# Tuning a nanobody against a metal-dependent transcriptional regulator

The target is a metal-dependent transcriptional regulator from Oscillospiraceae.

Target sequence: MSAPMSTARLRYLLTIYQLGQGGPVRSVQIADRLDVTRASVNRMLAVLTREQVVQKEHYGRVQLTAQGLELASRCWRQYSDLCQVLESRLDLPAEQLSSQAIAVVADLGPDGVQGILDSVGRPA

Starting nanobody, numbered sequentially along the chain: QVQLVESGGGLVRTGGSLRLSCAASGSDLGILMTKWYRQAPGLQREWIATIYSNGTAKYASSVEGRFTGSRENEETVYLYLNNLEPEDTAVYYCEVQIFGEPKAYWGQGTQVTVSS

This is the structural model for those sequences.
Amino acid sequence: MSAPMSTARLRYLLTIYQLGQGGPVRSVQIADRLDVTRASVNRMLAVLTREQVVQKEHYGRVQLTAQGLELASRCWRQYSDLCQVLESRLDLPAEQLSSQAIAVVADLGPDGVQGILDSVGRPA
Amino acid sequence: QVQLVESGGGLVRTGGSLRLSCAASGSDLGILMTKWYRQAPGLQREWIATIYSNGTAKYASSVEGRFTGSRENEETVYLYLNNLEPEDTAVYYCEVQIFGEPKAYWGQGTQVTVSS
Repeated sequence: MSAPMSTARLRYLLTIYQLGQGGPVRSVQIADRLDVTRASVNRMLAVLTREQVVQKEHYGRVQLTAQGLELASRCWRQYSDLCQVLESRLDLPAEQLSSQAIAVVADLGPDGVQGILDSVGRPA
Repeated sequence: QVQLVESGGGLVRTGGSLRLSCAASGSDLGILMTKWYRQAPGLQREWIATIYSNGTAKYASSVEGRFTGSRENEETVYLYLNNLEPEDTAVYYCEVQIFGEPKAYWGQGTQVTVSS
């Protein structure tokens, strides 16, 4: 359950979370936000559906399951906190913050990320 | 697609206060942080504040203690400008970083003019 996920899967998870705010999302919205093809989106949605993170809805829409929503909300909080740490303490450019924070959350998993956040203290 | 609208600028006397707002149009945005910059005529843009998604903020030394940023909701951030001085006269811009977008978005700016 808490195994690390790929950077790509995390990026899709967080994108669906943000676009839908818990509600349904169309695959074209995901493709536009991530600047990828609809074919690529459909392949990843099939993966996320098999993992029971998303479920299909009417009219070509998808929605996070209860499990997916819990995972996404936790990952979003950790991702956001890492972005703040990286920006405030390491002065990284905004463009790099997203990719670096996503890589850390994906590779360490939620417990590892929380350990980092706890050890560096609260950002100012 | 995503548009930013700064507002709240205007003419104010020295010692006065203003509240600027930065509102992102578009639903379901994943705003990571909002940054405020200002630019006086003929000068380079100066970073003045960053407001993070969790509501915390940091400030440039030139405005610390006088300016306060706050996040109203996911789409709207305020910048409170207090104890304004003529040197604060500038066009104020906001910039937002949105999750999943390769580049930041900028507004058109709002003019702040501080008279003696």

Every structure and binding outcome here is a computer prediction, not a measurement.

## 1. What if nanobody methionine 33 goes to glutamate and threonine 56 to glutamine?

Prediction: The mutant badly underperforms the starting template in silico and has no reliable pose. The nanobody's Met33 normally rests against target Glu87 and Leu97, while its Thr56 hydrogen-bonds to target Gln84. Placing an acid beside Glu87 probably causes repulsion, though either substitution could contribute.

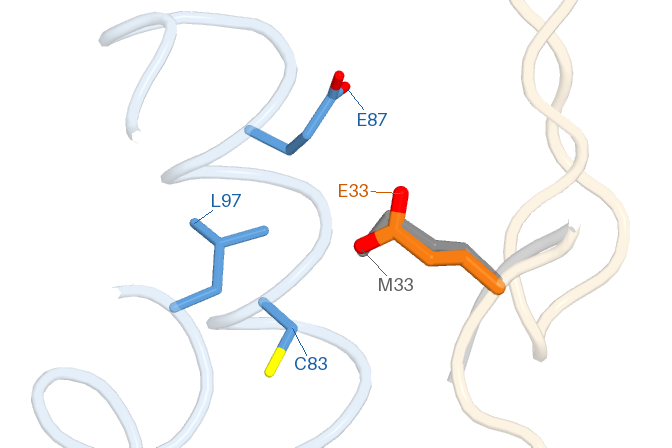
Methionine 33 to glutamate, overlaid on the earlier pose near target Cys83, Glu87 and Leu97, with the old side chain gray, the new one orange and target residues blue. In every panel, a dashed line is a polar contact in that particular model; only those that persist from model to model count as bonds in the text.

## 2. How about leucine 29 to tyrosine with asparagine 54 to alanine?

Prediction: The pair is expected to impair binding, and its placement is uncertain. Alanine cannot make Asn54's hydrogen bond to target Gln84. Tyrosine may also be too bulky where Leu29 only grazes target Gln18, Gln21 and Arg33.

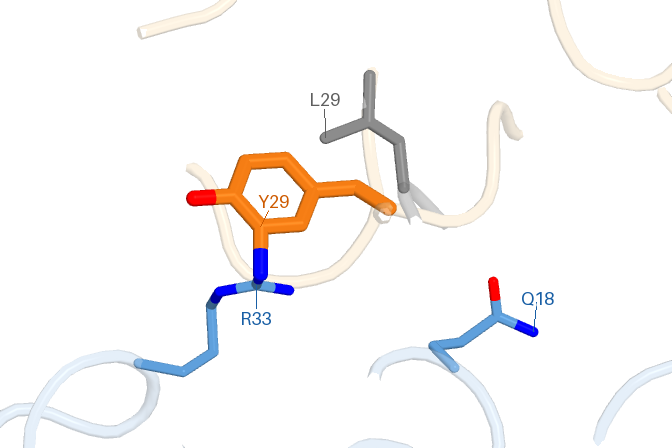
Leucine 29 to tyrosine, near target Gln18 and Arg33.

## 3. What does threonine 50 to lysine do?

Prediction: It is deleterious in silico. Thr50 lightly touches target Glu87, but a positive charge here yields no convincing pose. Nanobody Lys35 and Lys58 already pair with that glutamate, so another lysine may crowd them.

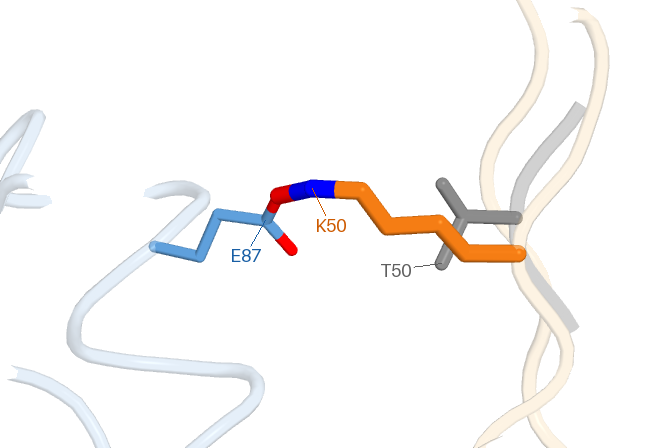
Threonine 50 to lysine, beside target Glu87.

## 4. What about methionine 33 to isoleucine?

Prediction: This mutant outperforms the template in silico and replaces it. Ile33 stays against target Glu87 and trades target Leu97 for Cys83, suggesting that a compact, branched hydrophobe fits better. Nearby, nanobody Lys35 gains packing against Glu87, although nanobody Glu101 loses its salt bridge to target Arg33.

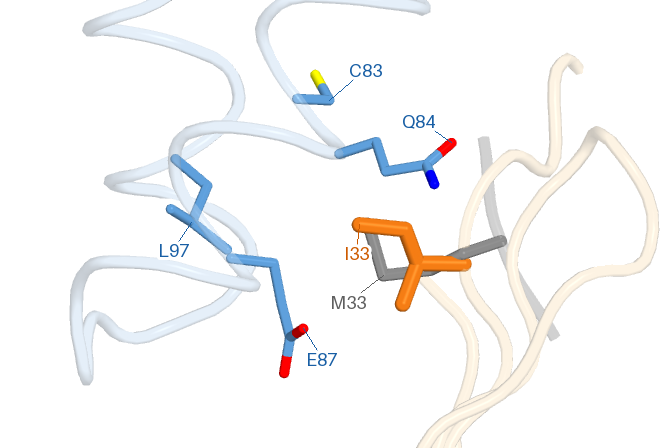
Methionine 33 to isoleucine, among target Cys83, Gln84, Glu87 and Leu97.

## 5. What if leucine 29 and tyrosine 52 both go to tryptophan?

Prediction: Modelled binding is severely impaired, with no dependable pose. Tyr52 lies against target Gln84 and Glu87 and hydrogen-bonds to the latter. Tryptophan is larger and lacks the hydroxyl, which may spoil that fit, but bulk at position 29 could also be responsible.

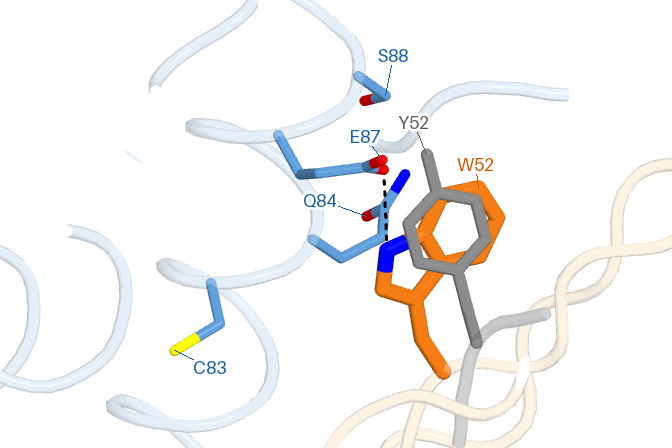
Tyrosine 52 to tryptophan, near target Cys83, Gln84, Glu87 and Ser88.

## 6. How do leucine 32 to isoleucine and proline 102 to valine fare?

Prediction: They underperform in silico. Ile32 keeps leucine's contacts with target Tyr79 and Cys83 but loses Trp76 and Ser80. Val102, like proline, only brushes target Glu95. Reduced packing may be the cost, or the loss of proline's rigidity.

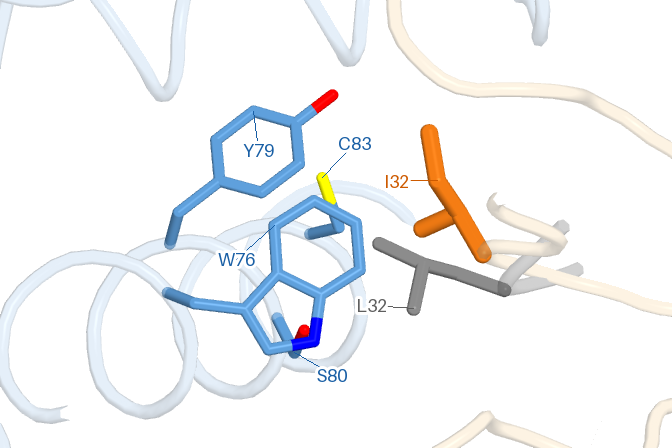
Leucine 32 to isoleucine, with target Trp76, Tyr79, Ser80 and Cys83.

## 7. What about threonine 50 to valine with phenylalanine 99 to methionine?

Prediction: The combination is strongly deleterious in silico and cannot be placed reliably. Phe99 fills a largely hydrophobic patch formed by target Leu14, Thr15, Trp76, Tyr79 and Ile102, which flexible methionine may fill less well. Valine also removes a hydroxyl near target Glu87.

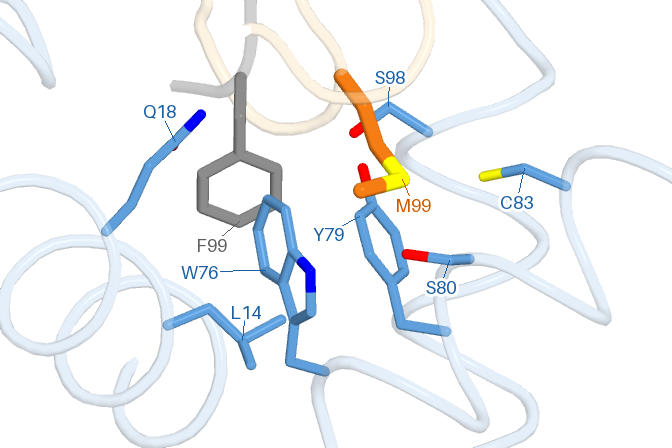
Phenylalanine 99 to methionine, among target residues including Leu14, Trp76 and Tyr79.

## 8. What follows from phenylalanine 99 to serine and glycine 100 to proline?

Prediction: The mutant underperforms by a wide margin in silico, leaving its pose unresolved. Small, polar serine is unlikely to replace the aromatic ring's packing. Proline may also distort the CDR3 loop where Gly100 skims target Arg33 and Leu34.

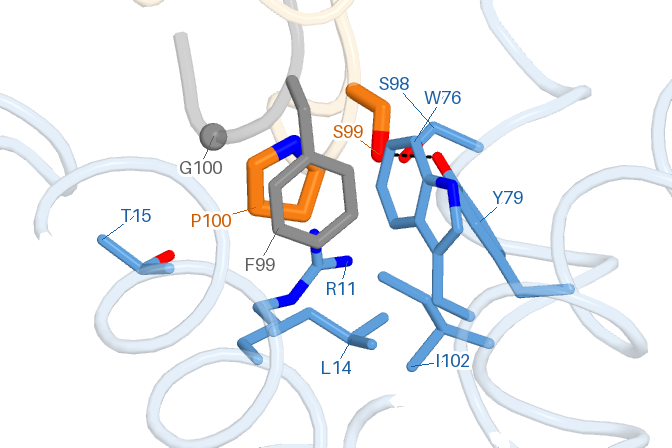
Phenylalanine 99 to serine and glycine 100 to proline, near target Leu14, Trp76, Tyr79 and Ile102.

## 9. What does threonine 50 to lysine do alongside Ile33?

Prediction: On this template it is expected to impair binding severely, again without a trustworthy pose. Thr50 now sits snugly against target Glu87, so there may be little room for a long side chain, even one of complementary charge.

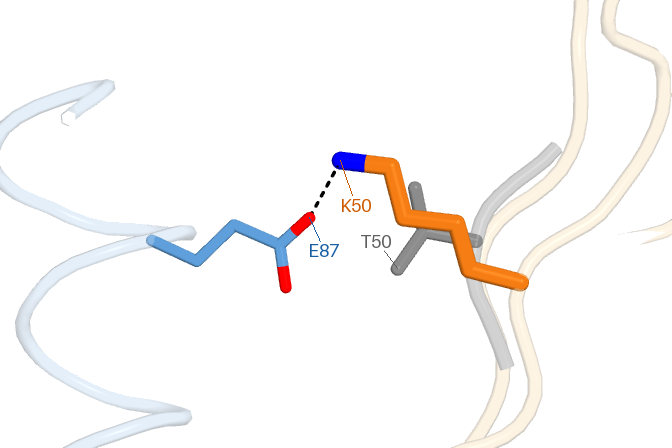
Threonine 50 to lysine, next to target Glu87.

## 10. How about lysine 35 to methionine?

Prediction: The substitution is highly deleterious in silico, and no clear pose emerges. Lys35 both packs against target Glu87 and forms a salt bridge with it. Methionine is similar in shape but neutral, which points to the charge as the important feature.

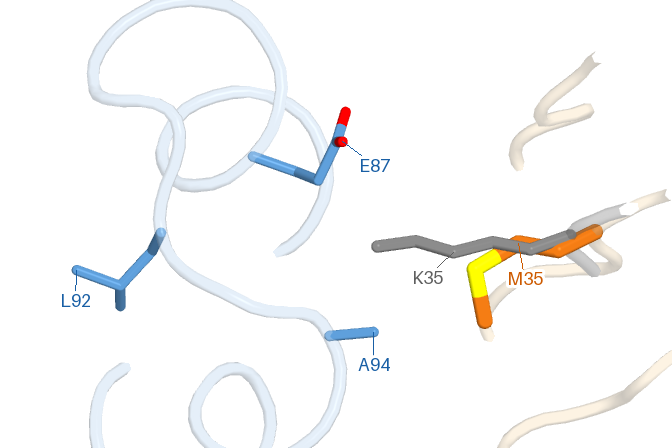
Lysine 35 to methionine, near target Glu87, Leu92 and Ala94.

## 11. What if aspartate 28 goes to glycine and threonine 56 to asparagine?

Prediction: The pair is expected to improve binding and joins the template. Gly28 gives up aspartate's contacts with target Gln21 but keeps a backbone hydrogen bond to target Arg33. Asn56 retains the hydrogen bond to target Gln84 and adds packing there, while nanobody Ser53 and Asn54 gain bonds to target Ser80 and Asp81, respectively. A better-seated CDR2 loop may explain the gain, but neither substitution is tested alone.

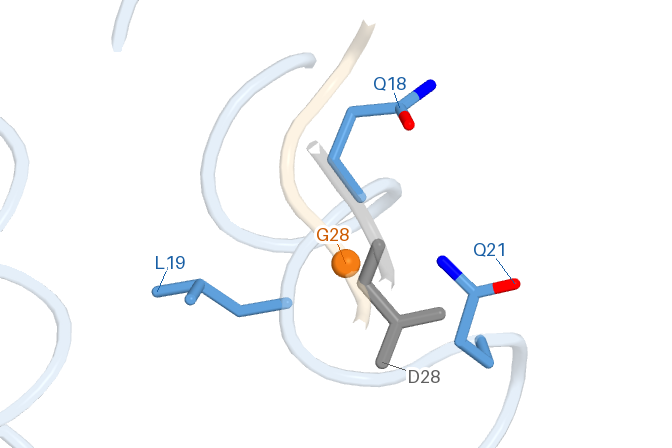
Aspartate 28 to glycine, near target Gln18, Leu19 and Gln21.

## 12. What does leucine 29 to phenylalanine do?

Prediction: It underperforms in silico. Packing against target Arg33 replaces a backbone hydrogen bond to that residue, and nanobody Gly30 loses its backbone bond to target Gln18. The ring may nudge the CDR1 loop out of position.

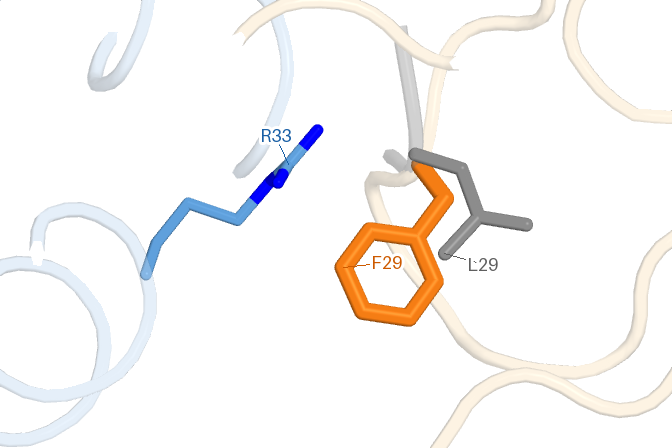
Leucine 29 to phenylalanine, beside target Arg33.

## 13. How does serine 27 to isoleucine fare?

Prediction: Computed binding is impaired. Ser27 hardly reaches target Arg33, whereas Ile27 makes a backbone hydrogen bond to it. However, nanobody Gly28 loses its own bond to that arginine, so the loop seems merely to exchange one contact for another.

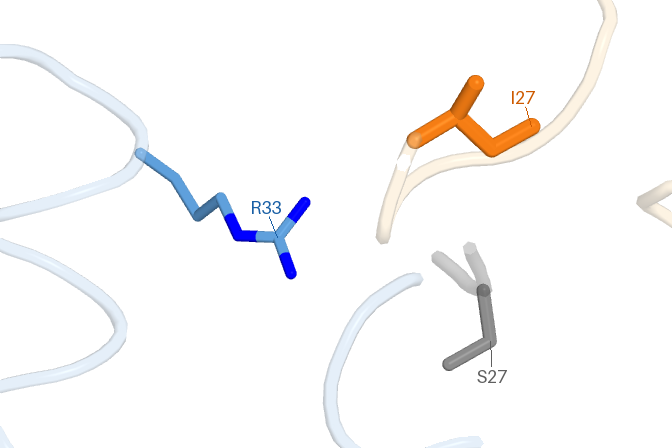
Serine 27 to isoleucine beside target Arg33, with the old binder overlaid on the new pose.

## 14. What about lysine 35 to threonine?

Prediction: This mutant underperforms sharply in silico. Thr35 makes no lasting target contact, the salt bridge to target Glu87 disappears, and nanobody Ile33 also loses its packing there. As with methionine, the missing positive charge is the likely cause.

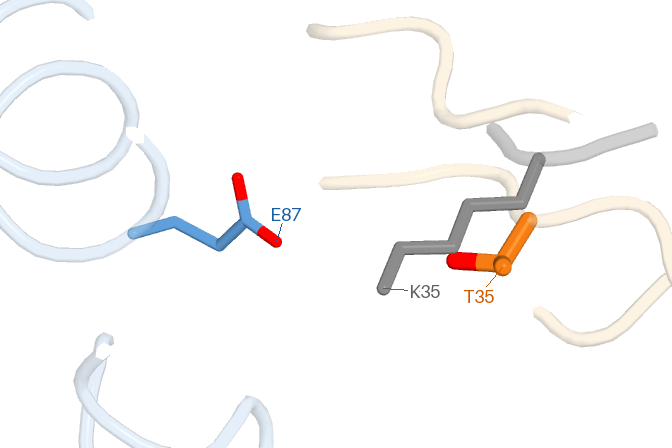
Lysine 35 to threonine, near target Glu87.

## 15. What if glycine 28 goes to arginine?

Prediction: The substitution is deleterious in silico. The backbone hydrogen bond to target Arg33 is lost, and Arg28 makes only glancing contact with target Gln18, Leu19 and Gln21. Its long side chain apparently offers little in return.

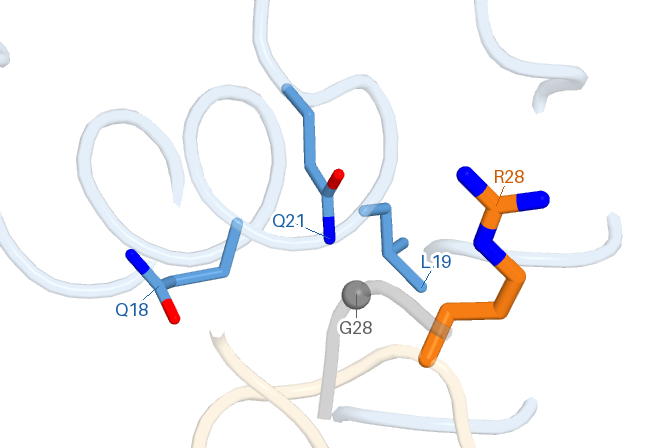
Glycine 28 to arginine, near target Gln18, Leu19 and Gln21.

## 16. How about glycine 100 to leucine with proline 102 to asparagine?

Prediction: The mutant far outperforms the template in silico and takes its place. Both original residues are at the fringe of contact. Now the pose shifts, and Leu100 nestles against target Leu14, Thr15, Trp76 and Tyr79, with backbone hydrogen bonds to target Arg11 and Tyr79. Asn102 leans on target Glu95 and bonds to the backbone of target Ser98 and Ser99, plus the latter's side chain. Matching a hydrophobe to the greasy patch and an amide to its polar edge plausibly explains the gain, though the two contributions cannot be separated.

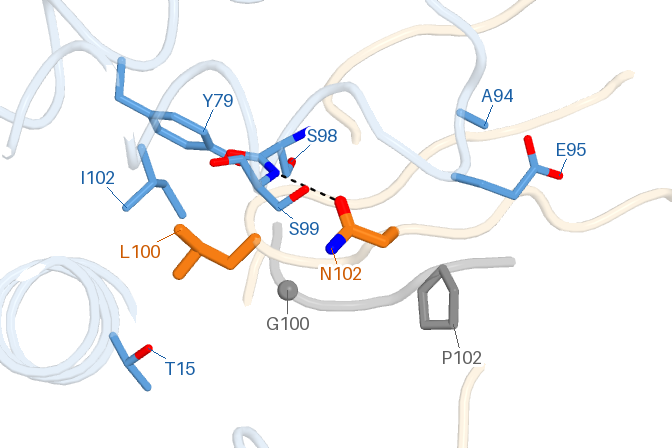
Glycine 100 to leucine and proline 102 to asparagine, near target Thr15, Tyr79, Glu95, Ser98 and Ser99.

## 17. What does glutamine 97 to leucine do?

Prediction: It is expected to impair binding. The new leucine keeps glutamine's contact with target Ala94 and adds the target's own Leu97. Yet nanobody Glu101 and Asn102 lose hydrogen bonds to target Ser98 and Ser99, respectively, which may outweigh the extra packing.

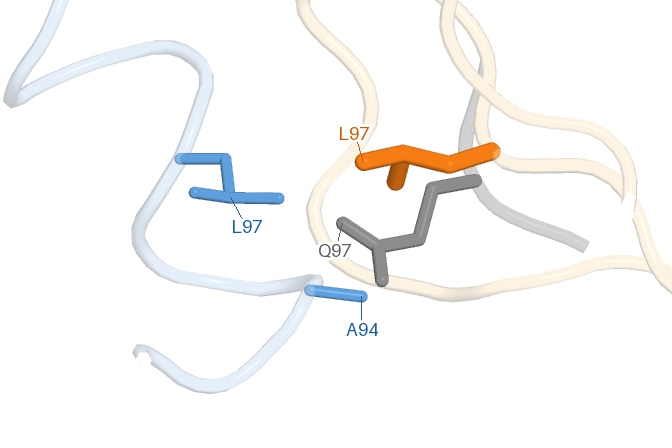
Glutamine 97 to leucine, beside target Ala94 and Leu97.

## 18. What about leucine 29 to phenylalanine with serine 53 to glycine?

Prediction: The pair underperforms in silico. Leu29 now lies against target Gln18, Leu19 and Arg33, with a backbone bond to Gln18, and Phe29 keeps only the Arg33 contact. Position 53 has no stable target contact either way, although glycine could loosen its loop.

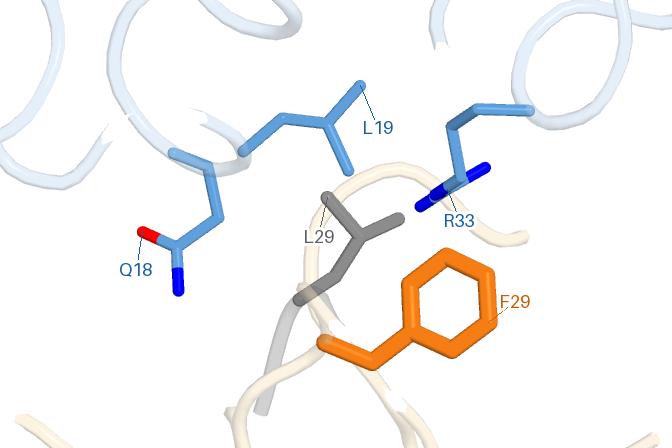
Leucine 29 to phenylalanine, near target Gln18, Leu19 and Arg33.

## What this target wants

The best design is mutant 16, which far outperforms the starting nanobody in silico. It carries aspartate 28 to glycine, methionine 33 to isoleucine, threonine 56 to asparagine, glycine 100 to leucine and proline 102 to asparagine.

Final sequence: QVQLVESGGGLVRTGGSLRLSCAASGSGLGILITKWYRQAPGLQREWIATIYSNGNAKYASSVEGRFTGSRENEETVYLYLNNLEPEDTAVYYCEVQIFLENKAYWGQGTQVTVSS

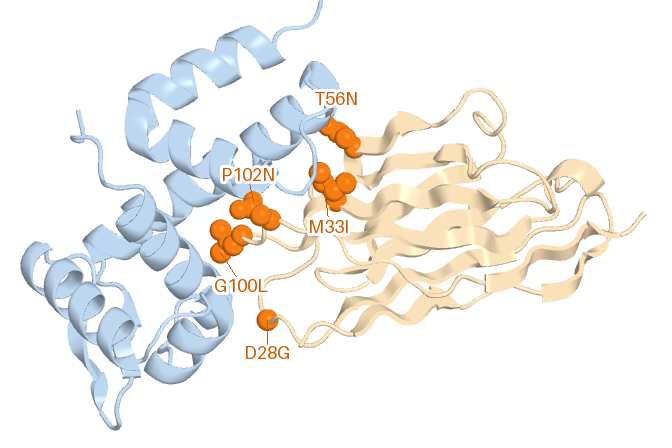
The final complex, with the target pale blue, the binder pale orange and side chains that differ from the start as orange spheres.

Around target Glu87 and Gln84, the predictions favor positive charge from nanobody Lys35 and Lys58, compact packing from Ile33, and hydrogen bonds from Tyr52 and Asn54. At the hydrophobic patch around target Trp76 and Tyr79, they favor nanobody Phe99 and Leu100, with polar Asn102 reaching the nearby target serines. Leucines at nanobody positions 29 and 32 round out the packing.

The predictions argue against neutralizing nanobody Lys35, or placing lysine at 50, an aromatic ring at 29, isoleucine at 27, arginine at 28 or leucine at 97. An acid at 33 and replacements for Tyr52 or Phe99 also look unfavorable, though that evidence comes only from paired substitutions.